# Nanobody edits at the phenylalanine loop of YneQ

A phenylalanine, flanked by an arginine and a proline, marks one loop of YneQ, a protein from Bacillales. The starting nanobody (VHH) was modelled against this loop and the strands and helices nearby. All structures were computed, and each edit's effect was inferred from those predictions rather than measured.

Target, possibly a single domain of YneQ: MAFGIKKEELNLWKAVVASGEVALLTHYWYDERFPQYNTVTKAGCSNRQKLIRWGKSHGLKEEWLHERECFPHFDLIGKQEEEIVQIERKSNNAVLINGIK

Starting nanobody: QVKLQESGGGLVQPGGSLRLSCASSVPLSSDWNVGWYRQAPGKQRELVAGIYDRGIIKYADSVKGRFTISRDDAKNTVFLQMNSLTTEDTAVYYCNAAVIYYSRIDSYWGQGTQVTVSS

A model of the two together, with the target as the first chain:
């Protein structure tokens, strides 16, 4: 269950995504089955093909893409979320909106 | 598809012990979180004990020191040893197995086994 997004961070994420960049927004999330994890990271981009290519570089499959909201995005959870956020902190291929992770 | 079957419940006197078993229809790798949950009448389901990836084990405060969770991967079985039982432990006990794989969650529940602690 996701919570704790600041309005300003969400608006910034939307603006960066709309500009055609891959943007990552991390917010709190809780599921009692996974108490060792407390965040989810939304990775989005208005350019669907750019997002798919970015996702494949991290092992994400195209079929995991969510397209029902205003922008295509991946929802990243668990060990892979931690690994991807750490990689992107160093590589600067995506814009990290906040520093929760 | 994973199927989970709980067993070992029953009626027991206060101070007694029970050992619950949860058999999985398929092997579960260490990436799977496995756990025991319980639901008493009129209450929300609550975590009792869990074994999580990276070797993390967690217990509800109300059962610490009395209950022990373990898994036997050769038997595809998760156990809950329950000692020093009280009437407050009366509930249906459920087994859960769940895994996160990138952006997807798979989760399975057993049908539950009744534990009744009564003098």
């Amino acid at each position: 269950m996701a919570f704790g997004i600041k309005k300003e961070e969400l608006n910034l994420w939307k603006a960066v995504v709309a500009s055609g960049e891959v943007a990552l927004l991390t917010h709190y999330w809780y599921d009692e089955r996974f108490p060792q994890y407390n965040t989810v990271t939304k990775a989005g981009c208005s350019n669907r093909q750019k997002l798919i290519r970015w996702g494949k570089s991290h092992g994400l499959k195209e079929e995991w893409l969510h397209e029902r909201e205003c922008f295509p995005h991946f929802d990243l959870i668990g060990k892979q979320e931690e690994e991807i956020v750490q990689i992107e902190r160093k590589s600067n291929n995506a814009v990290l909106i906040n520093g929760i992770k | 598809q994973v199927k989970l079957q709980e067993s070992g419940g029953g009626l027991v006197q206060p101070g007694g012990s029970l050992r619950l078993s949860c058999a999985s229809s398929v092997p579960l790798s260490s990436d799977w979180n496995v756990g025991w949950y319980r639901q008493a009448p009129g209450k929300q389901r609550e975590l009792v004990a869990g074994i999580y990836d990276r070797g993390i084990i967690k217990y509800a405060d109300s059962v610490k020191g009395r209950f022990t969770i373990s898994r036997d991967d050769a038997k595809n079985t998760v156990f809950l040893q329950m000692n020093s039982l009280t009437t407050e432990d009366t509930a249906v006990y459920y087994c859960n197995a769940a895994v996160i794989y990138y952006s997807r969650i798979d989760s399975y529940w057993g049908q539950g086994t009744q534990v009744t602690v009564s003098s």

Numbering is sequential along each chain, with no antibody scheme applied. Edited residues are always the binder's.

## The loop arginine and the CDR3 tip

Ser107→Glu replaced a CDR3 serine that hydrogen-bonded to the target's Arg33. With this edit, the starting design was predicted to be roughly matched as a binder. The glutamate formed a salt bridge with Arg33, perhaps too exposed to water to improve on the hydrogen bond. The edit was dropped.

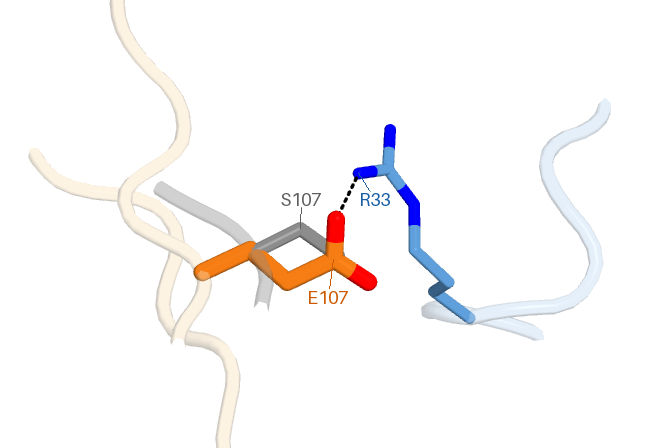
Ser107→Glu beside target Arg33, with the old side chain gray, the new one orange and target residues blue. Dashes in these pictures mark polar contacts in a single prediction; the description keeps to bonds found in a majority of the models.

The next mutant was Asn33→Ser + Tyr102→Gly. In CDR1, Asn33 had touched the target's Phe34 and hydrogen-bonded to Gln36 and the Arg33 backbone. In CDR3, Tyr102 had lain against target Gly59, Leu60, Trp64 and Gln80, with backbone bonds to Ile77 and Gln80. The modelled complex was likely tighter than the starting one, and this became the best design so far. Ser33 kept only the backbone bond and Gly102 grazed the surface, while the binder's Asp53 swapped its hydrogen bonds for a salt bridge with target Lys79. Smaller residues may have let the loops settle better, but neither edit was tested alone.

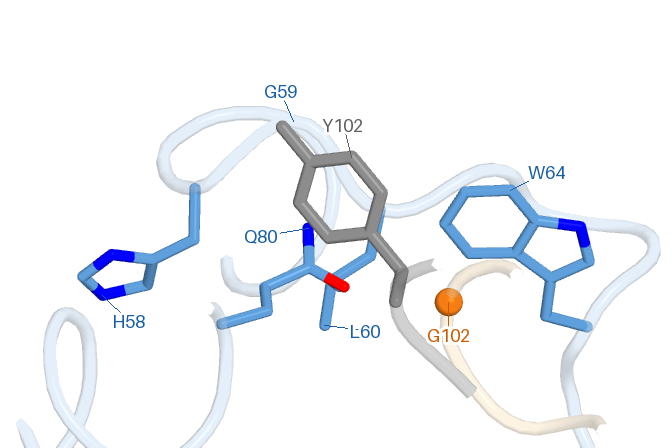
Tyr102→Gly near target Gly59, Leu60, Trp64 and Gln80.

Lys58→Arg + Ser103→Arg changed a CDR2 lysine resting on target Pro35 and a CDR3 serine bonded to the backbone of target Asp75. The prediction was a worse binder. Arg58 added a hydrogen bond to target Tyr30, while Arg103 left Asp75 for Trp64 and the Leu65 backbone. A charge beside those nonpolar residues may have been costly, though either edit could have been responsible.

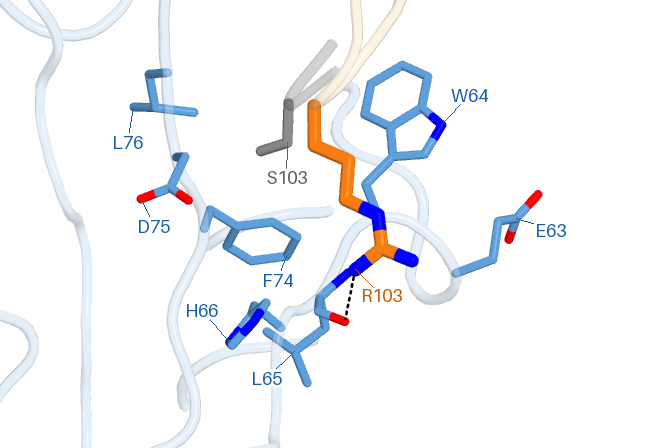
Ser103→Arg among target Trp64, Leu65, Phe74, Asp75 and Leu76.

Asp106→Tyr altered a CDR3 residue with no lasting target contact. The best design so far was expected to bind about as well as this mutant. The tyrosine only brushed target Trp64, probably burying too little surface to matter, and was not kept.

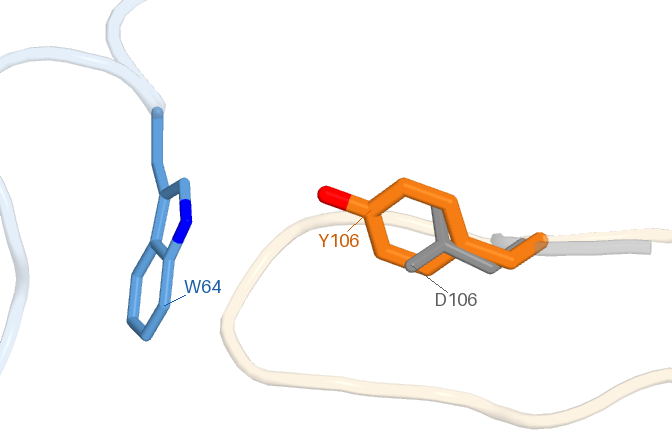
Asp106→Tyr near target Trp64.

## CDR2 and the helix glutamate

Arg54→Glu reversed the charge of a residue that lay against target Gln36 and formed a salt bridge with Glu82. The predicted complex was much looser than that of the best design so far. No reliable binding position emerged, plausibly because an attraction to Glu82 had become a repulsion.

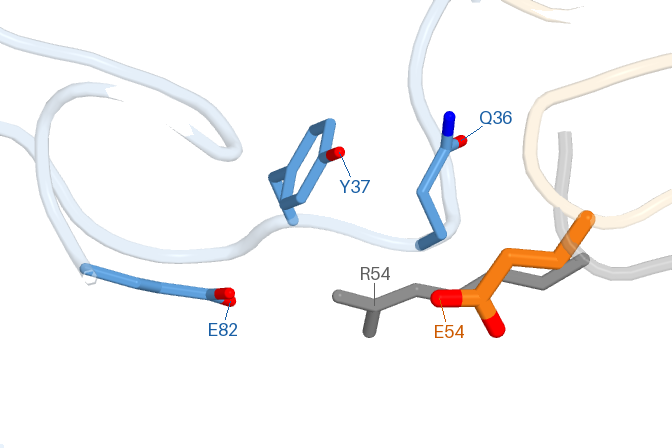
Arg54→Glu, overlaid on the earlier design's pose, with target Gln36, Tyr37 and Glu82.

## Around Trp64 and Phe34

Tyr101→Leu removed a CDR3 ring that touched target Trp64 and hydrogen-bonded to Lys61. Predicted binding was essentially unchanged. Leucine made only glancing contact with Trp64, suggesting that the tyrosine's interactions had contributed little. Tyr101 stayed.

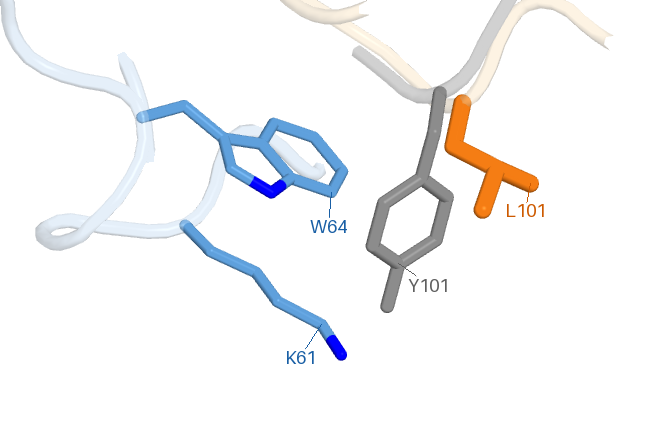
Tyr101→Leu beside target Lys61 and Trp64.

Ser33→Glu + Ile105→Val changed the serine bonded to the target's Arg33 backbone and a CDR3 isoleucine nestled against target Trp29, Phe34 and Ile77. The best design so far remained by far the better predicted binder. The model could not place the mutant with confidence. Glutamate may have crowded the target loop, valine may have underfilled the aromatic patch, or both.

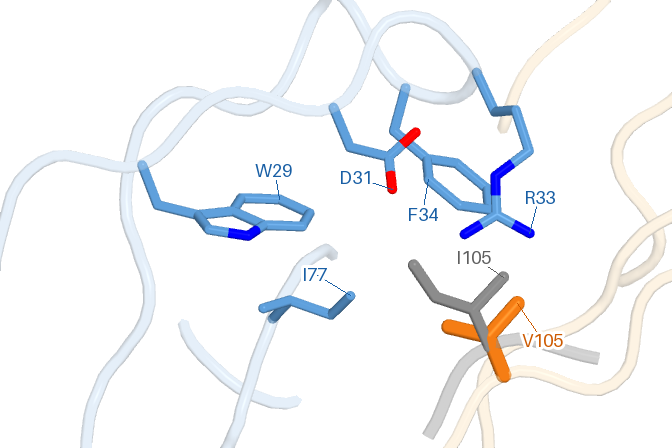
Ile105→Val against target Trp29, Phe34 and Ile77.

Tyr101→His put a smaller, more polar ring in place of the tyrosine that met target Lys61 and Trp64. The computed complex was likely no tighter or looser than that of the best design so far. Like leucine, histidine just skimmed Trp64, again pointing to a tolerant position. It was not adopted.

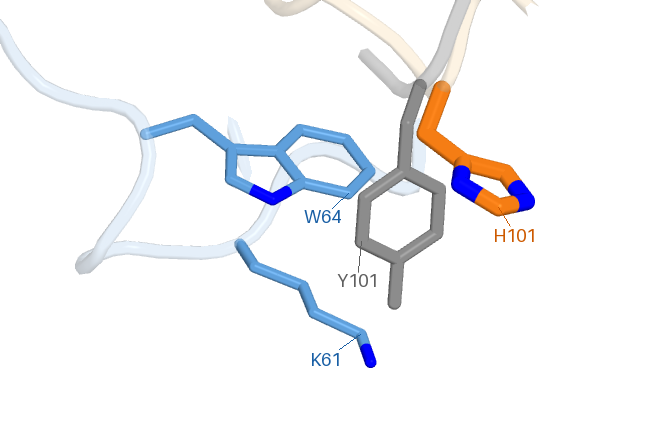
Tyr101→His beside target Lys61 and Trp64.

Asp53→Leu + Gly102→Tyr gave up the CDR2 salt bridge to target Lys79 and restored the tyrosine where glycine had skirted target Trp64, Asp75, Ile77 and Gln80. No real change in binding was predicted. Leu53 met the target's Phe34, Gln36 and Arg33 backbone, and Tyr102 returned to Gly59, Trp64 and Gln80. The binder's Tyr52 and Ile56 lost contacts with the target loop, so gains and losses may have cancelled. Neither edit was retained.

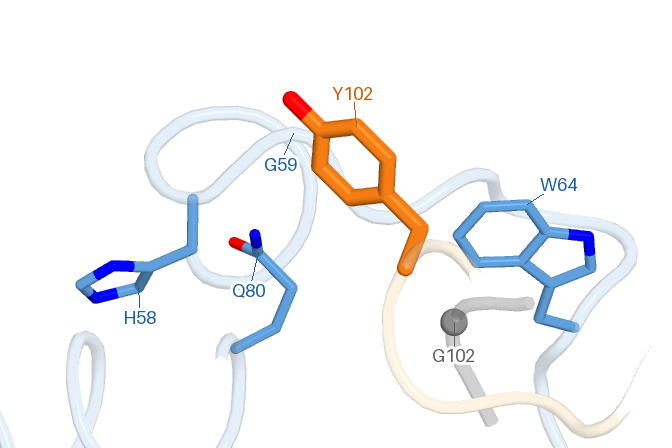
Gly102→Tyr near target Gly59, Trp64 and Gln80.

## The strand beside Trp64

Ser103→Leu + Ser107→Pro replaced the serine bonded to the target's Asp75 backbone and another that by now hardly reached target Arg33. The mutant was predicted to outperform the best design so far, and took its place. Leu103 settled among target Leu60, Trp64, Phe74 and Leu76, while Pro107 stayed at the fringe of Arg33. Burying leucine in this hydrophobic pocket was the likeliest explanation, although proline may also have helped by stiffening CDR3.

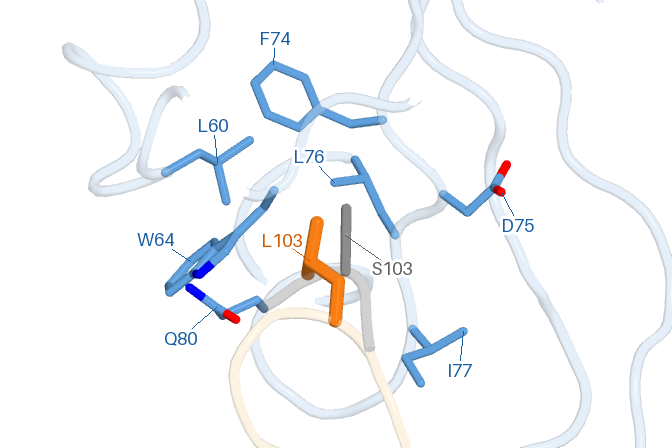
Ser103→Leu among target Leu60, Trp64, Phe74 and Leu76.

Ala98→Val + Leu103→Tyr enlarged both a CDR3 alanine touching target Phe34 and the leucine in that pocket. The modelled complex was likely far looser than that of the best design so far. It had no dependable pose. Either side chain may have been too bulky for its space, and the pairing left open which.

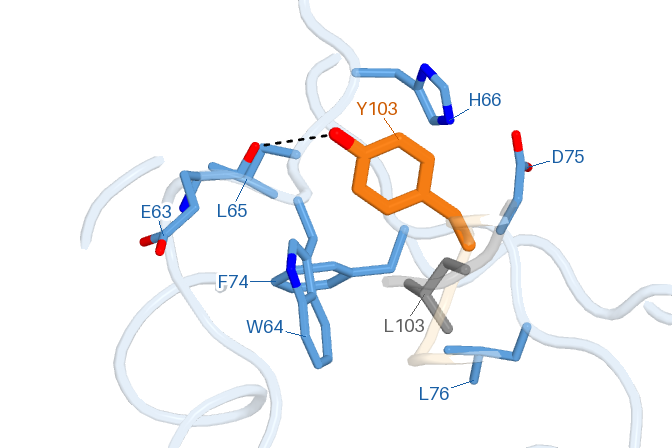
Leu103→Tyr near target Trp64, Phe74 and Leu76.

## Both sides of the phenylalanine loop

Ile105→Ser exchanged the isoleucine, now against target Trp29, Asp31 and Phe34, for a small polar residue. The result was a much worse predicted binder. The mutant found no convincing position on the target, probably because serine could not cover the two aromatic rings. As a lone edit, it showed how much the modelled interface depended on this side chain.

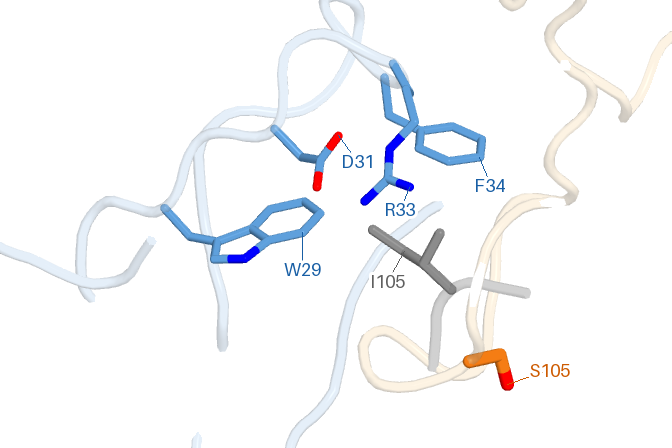
Ile105→Ser, superimposed on the earlier design's pose, with target Trp29, Asp31 and Phe34.

Lys58→Leu took the charge from the residue resting on target Pro35. The mutant was expected to roughly equal the best design so far. Leucine rested on Pro35 too, which suggested that the contact relied on the lysine's hydrocarbon stem rather than its charge. Lys58 remained.

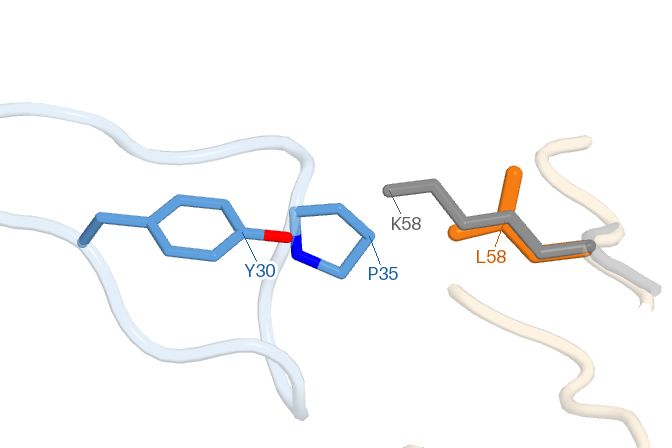
Lys58→Leu beside target Tyr30 and Pro35.

## The CDR3 edge and the CDR2 contact

Asp106→Tyr was tried again, now with Leu103 and Pro107 present, and the aspartate still had no stable target contact. The predicted complex was tighter, making this mutant the best design so far. Tyr106 did not engage the target either, so the contacts did not explain the gain. Its earlier neutral result suggested that the effect depended on neighbouring CDR3 residues.

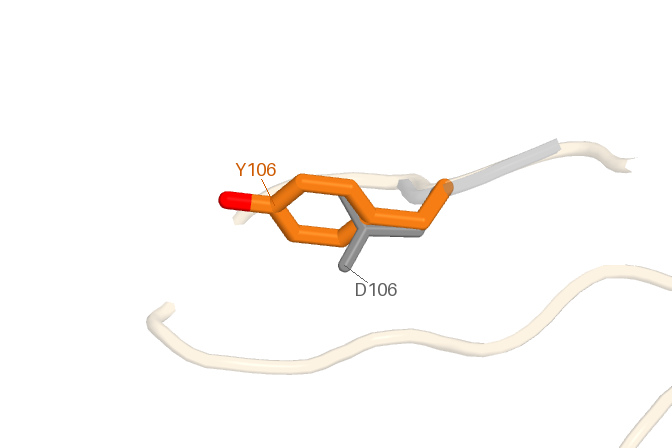
Asp106→Tyr, with no target residue close enough to be drawn.

Asp53→Gln + Arg104→His changed two residues in marginal contact, the first with target Gln36 and the second with Ile77. Binding was predicted to be far weaker. Gln53 reached target Phe34 and hydrogen-bonded to Gln36, while His104 only grazed His66 and Ile77. Elsewhere, the binder's Arg54 lost its salt bridge to Glu82, and its Ile56 and Lys58 lost contacts with the loop. A displaced CDR2 may have cost more than the new contacts supplied.

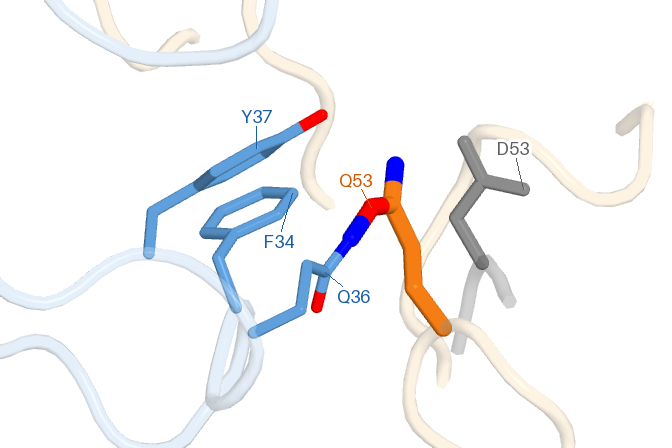
Asp53→Gln near target Phe34, Gln36 and Tyr37.

Asp53→Ser + Leu103→Arg replaced the same aspartate at the edge of target Gln36, along with the leucine enclosed by target Leu60, Trp64, Phe74 and Leu76. The best design so far was predicted to be much the stronger binder. Ser53 bonded to the target's Gln36 and Arg33 backbone, but the binder's Arg54 again parted from Glu82. Of the pocket residues, Arg103 reached only Trp64. Both the emptied pocket and the lost salt bridge could have contributed.

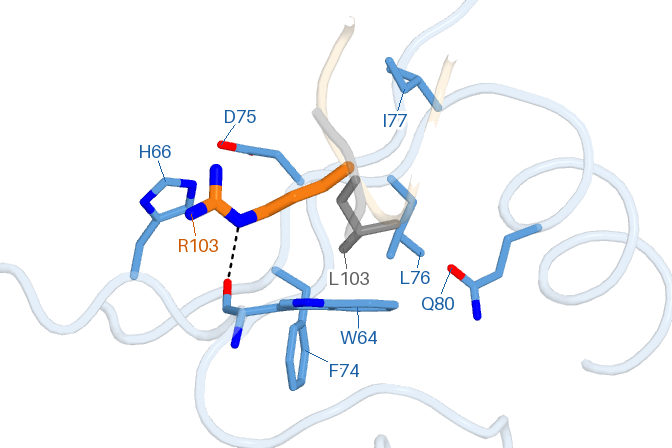
Leu103→Arg among target Trp64, Phe74 and Leu76.

## The face of Phe34

Ile105→Glu put a negative charge in place of the isoleucine lying on target Trp29, Asp31 and Phe34. The complex was expected to be far looser than that of the best design so far. Its arrangement could not be predicted with confidence. A carboxylate was probably ill suited to burial against aromatic rings, especially next to Asp31.

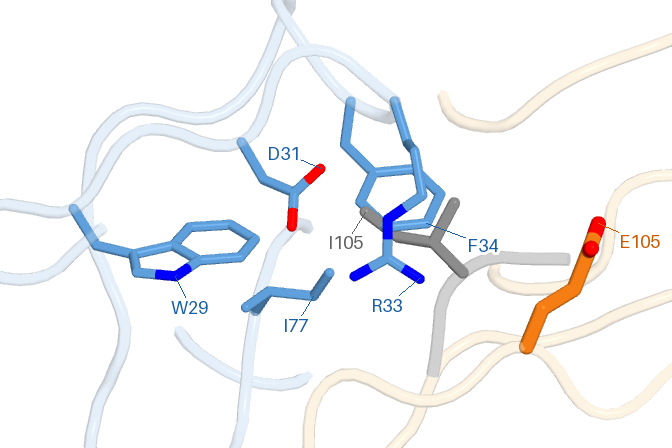
Ile105→Glu against target Trp29, Asp31 and Phe34.

Ser33→Gln + Ala98→Pro changed the serine bonded to the target's Arg33 backbone and the alanine touching Phe34. The prediction was a far poorer binder. No trustworthy pose was found. Glutamine may have been too long for the gap, or proline may have distorted the base of CDR3.

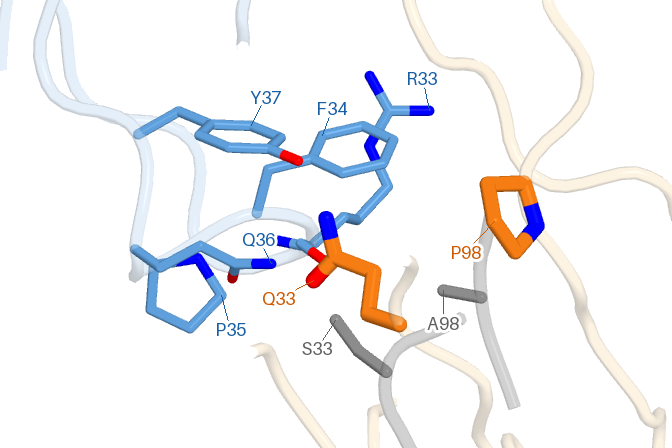
Ser33→Gln + Ala98→Pro along the target loop from Arg33 to Tyr37.

## What the target favors

The best design overall carried Asn33→Ser + Tyr102→Gly + Ser103→Leu + Asp106→Tyr + Ser107→Pro. It was predicted to bind far better than the starting nanobody, with a confidently modelled interface.

Final nanobody: QVKLQESGGGLVQPGGSLRLSCASSVPLSSDWSVGWYRQAPGKQRELVAGIYDRGIIKYADSVKGRFTISRDDAKNTVFLQMNSLTTEDTAVYYCNAAVIYGLRIYPYWGQGTQVTVSS

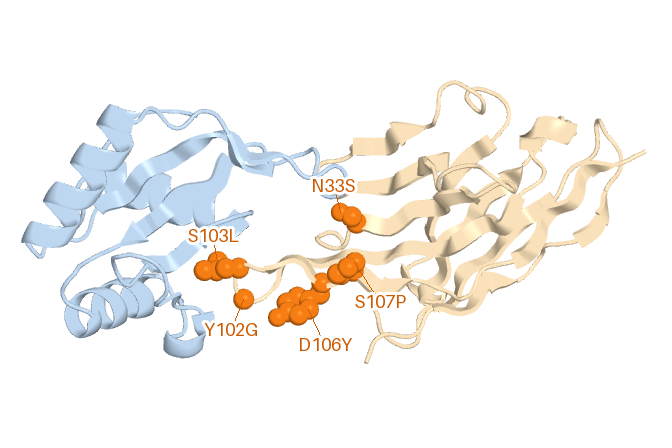
The whole final complex, with the target pale blue, the binder pale orange and side chains that differ from the start as orange spheres.

The predictions favored hydrophobic cover for the target's Phe34, supplied by the binder's Ala98, Ile100 and Ile105. Ile100 was never varied, but serine or glutamate at 105 was enough to undo the modelled complex. They also favored leucine at binder position 103, in the pocket formed by target Leu60, Trp64, Phe74 and Leu76, and arginine at 54, opposite target Glu82. The binder's Tyr52, Ile56 and Lys58 covered target Pro35, with leucine serving as well as lysine at 58. Binder position 101 was tolerant, and tyrosine at 106 helped only in the later CDR3 context.

The clearest things to avoid were a polar residue at binder position 105 and an acidic one at 54. On the weaker evidence of paired edits, the predictions also favored keeping 33 and 98 small, keeping arginine and tyrosine out of 103, and avoiding new contacts at 53 that come at the expense of the salt bridge to target Glu82.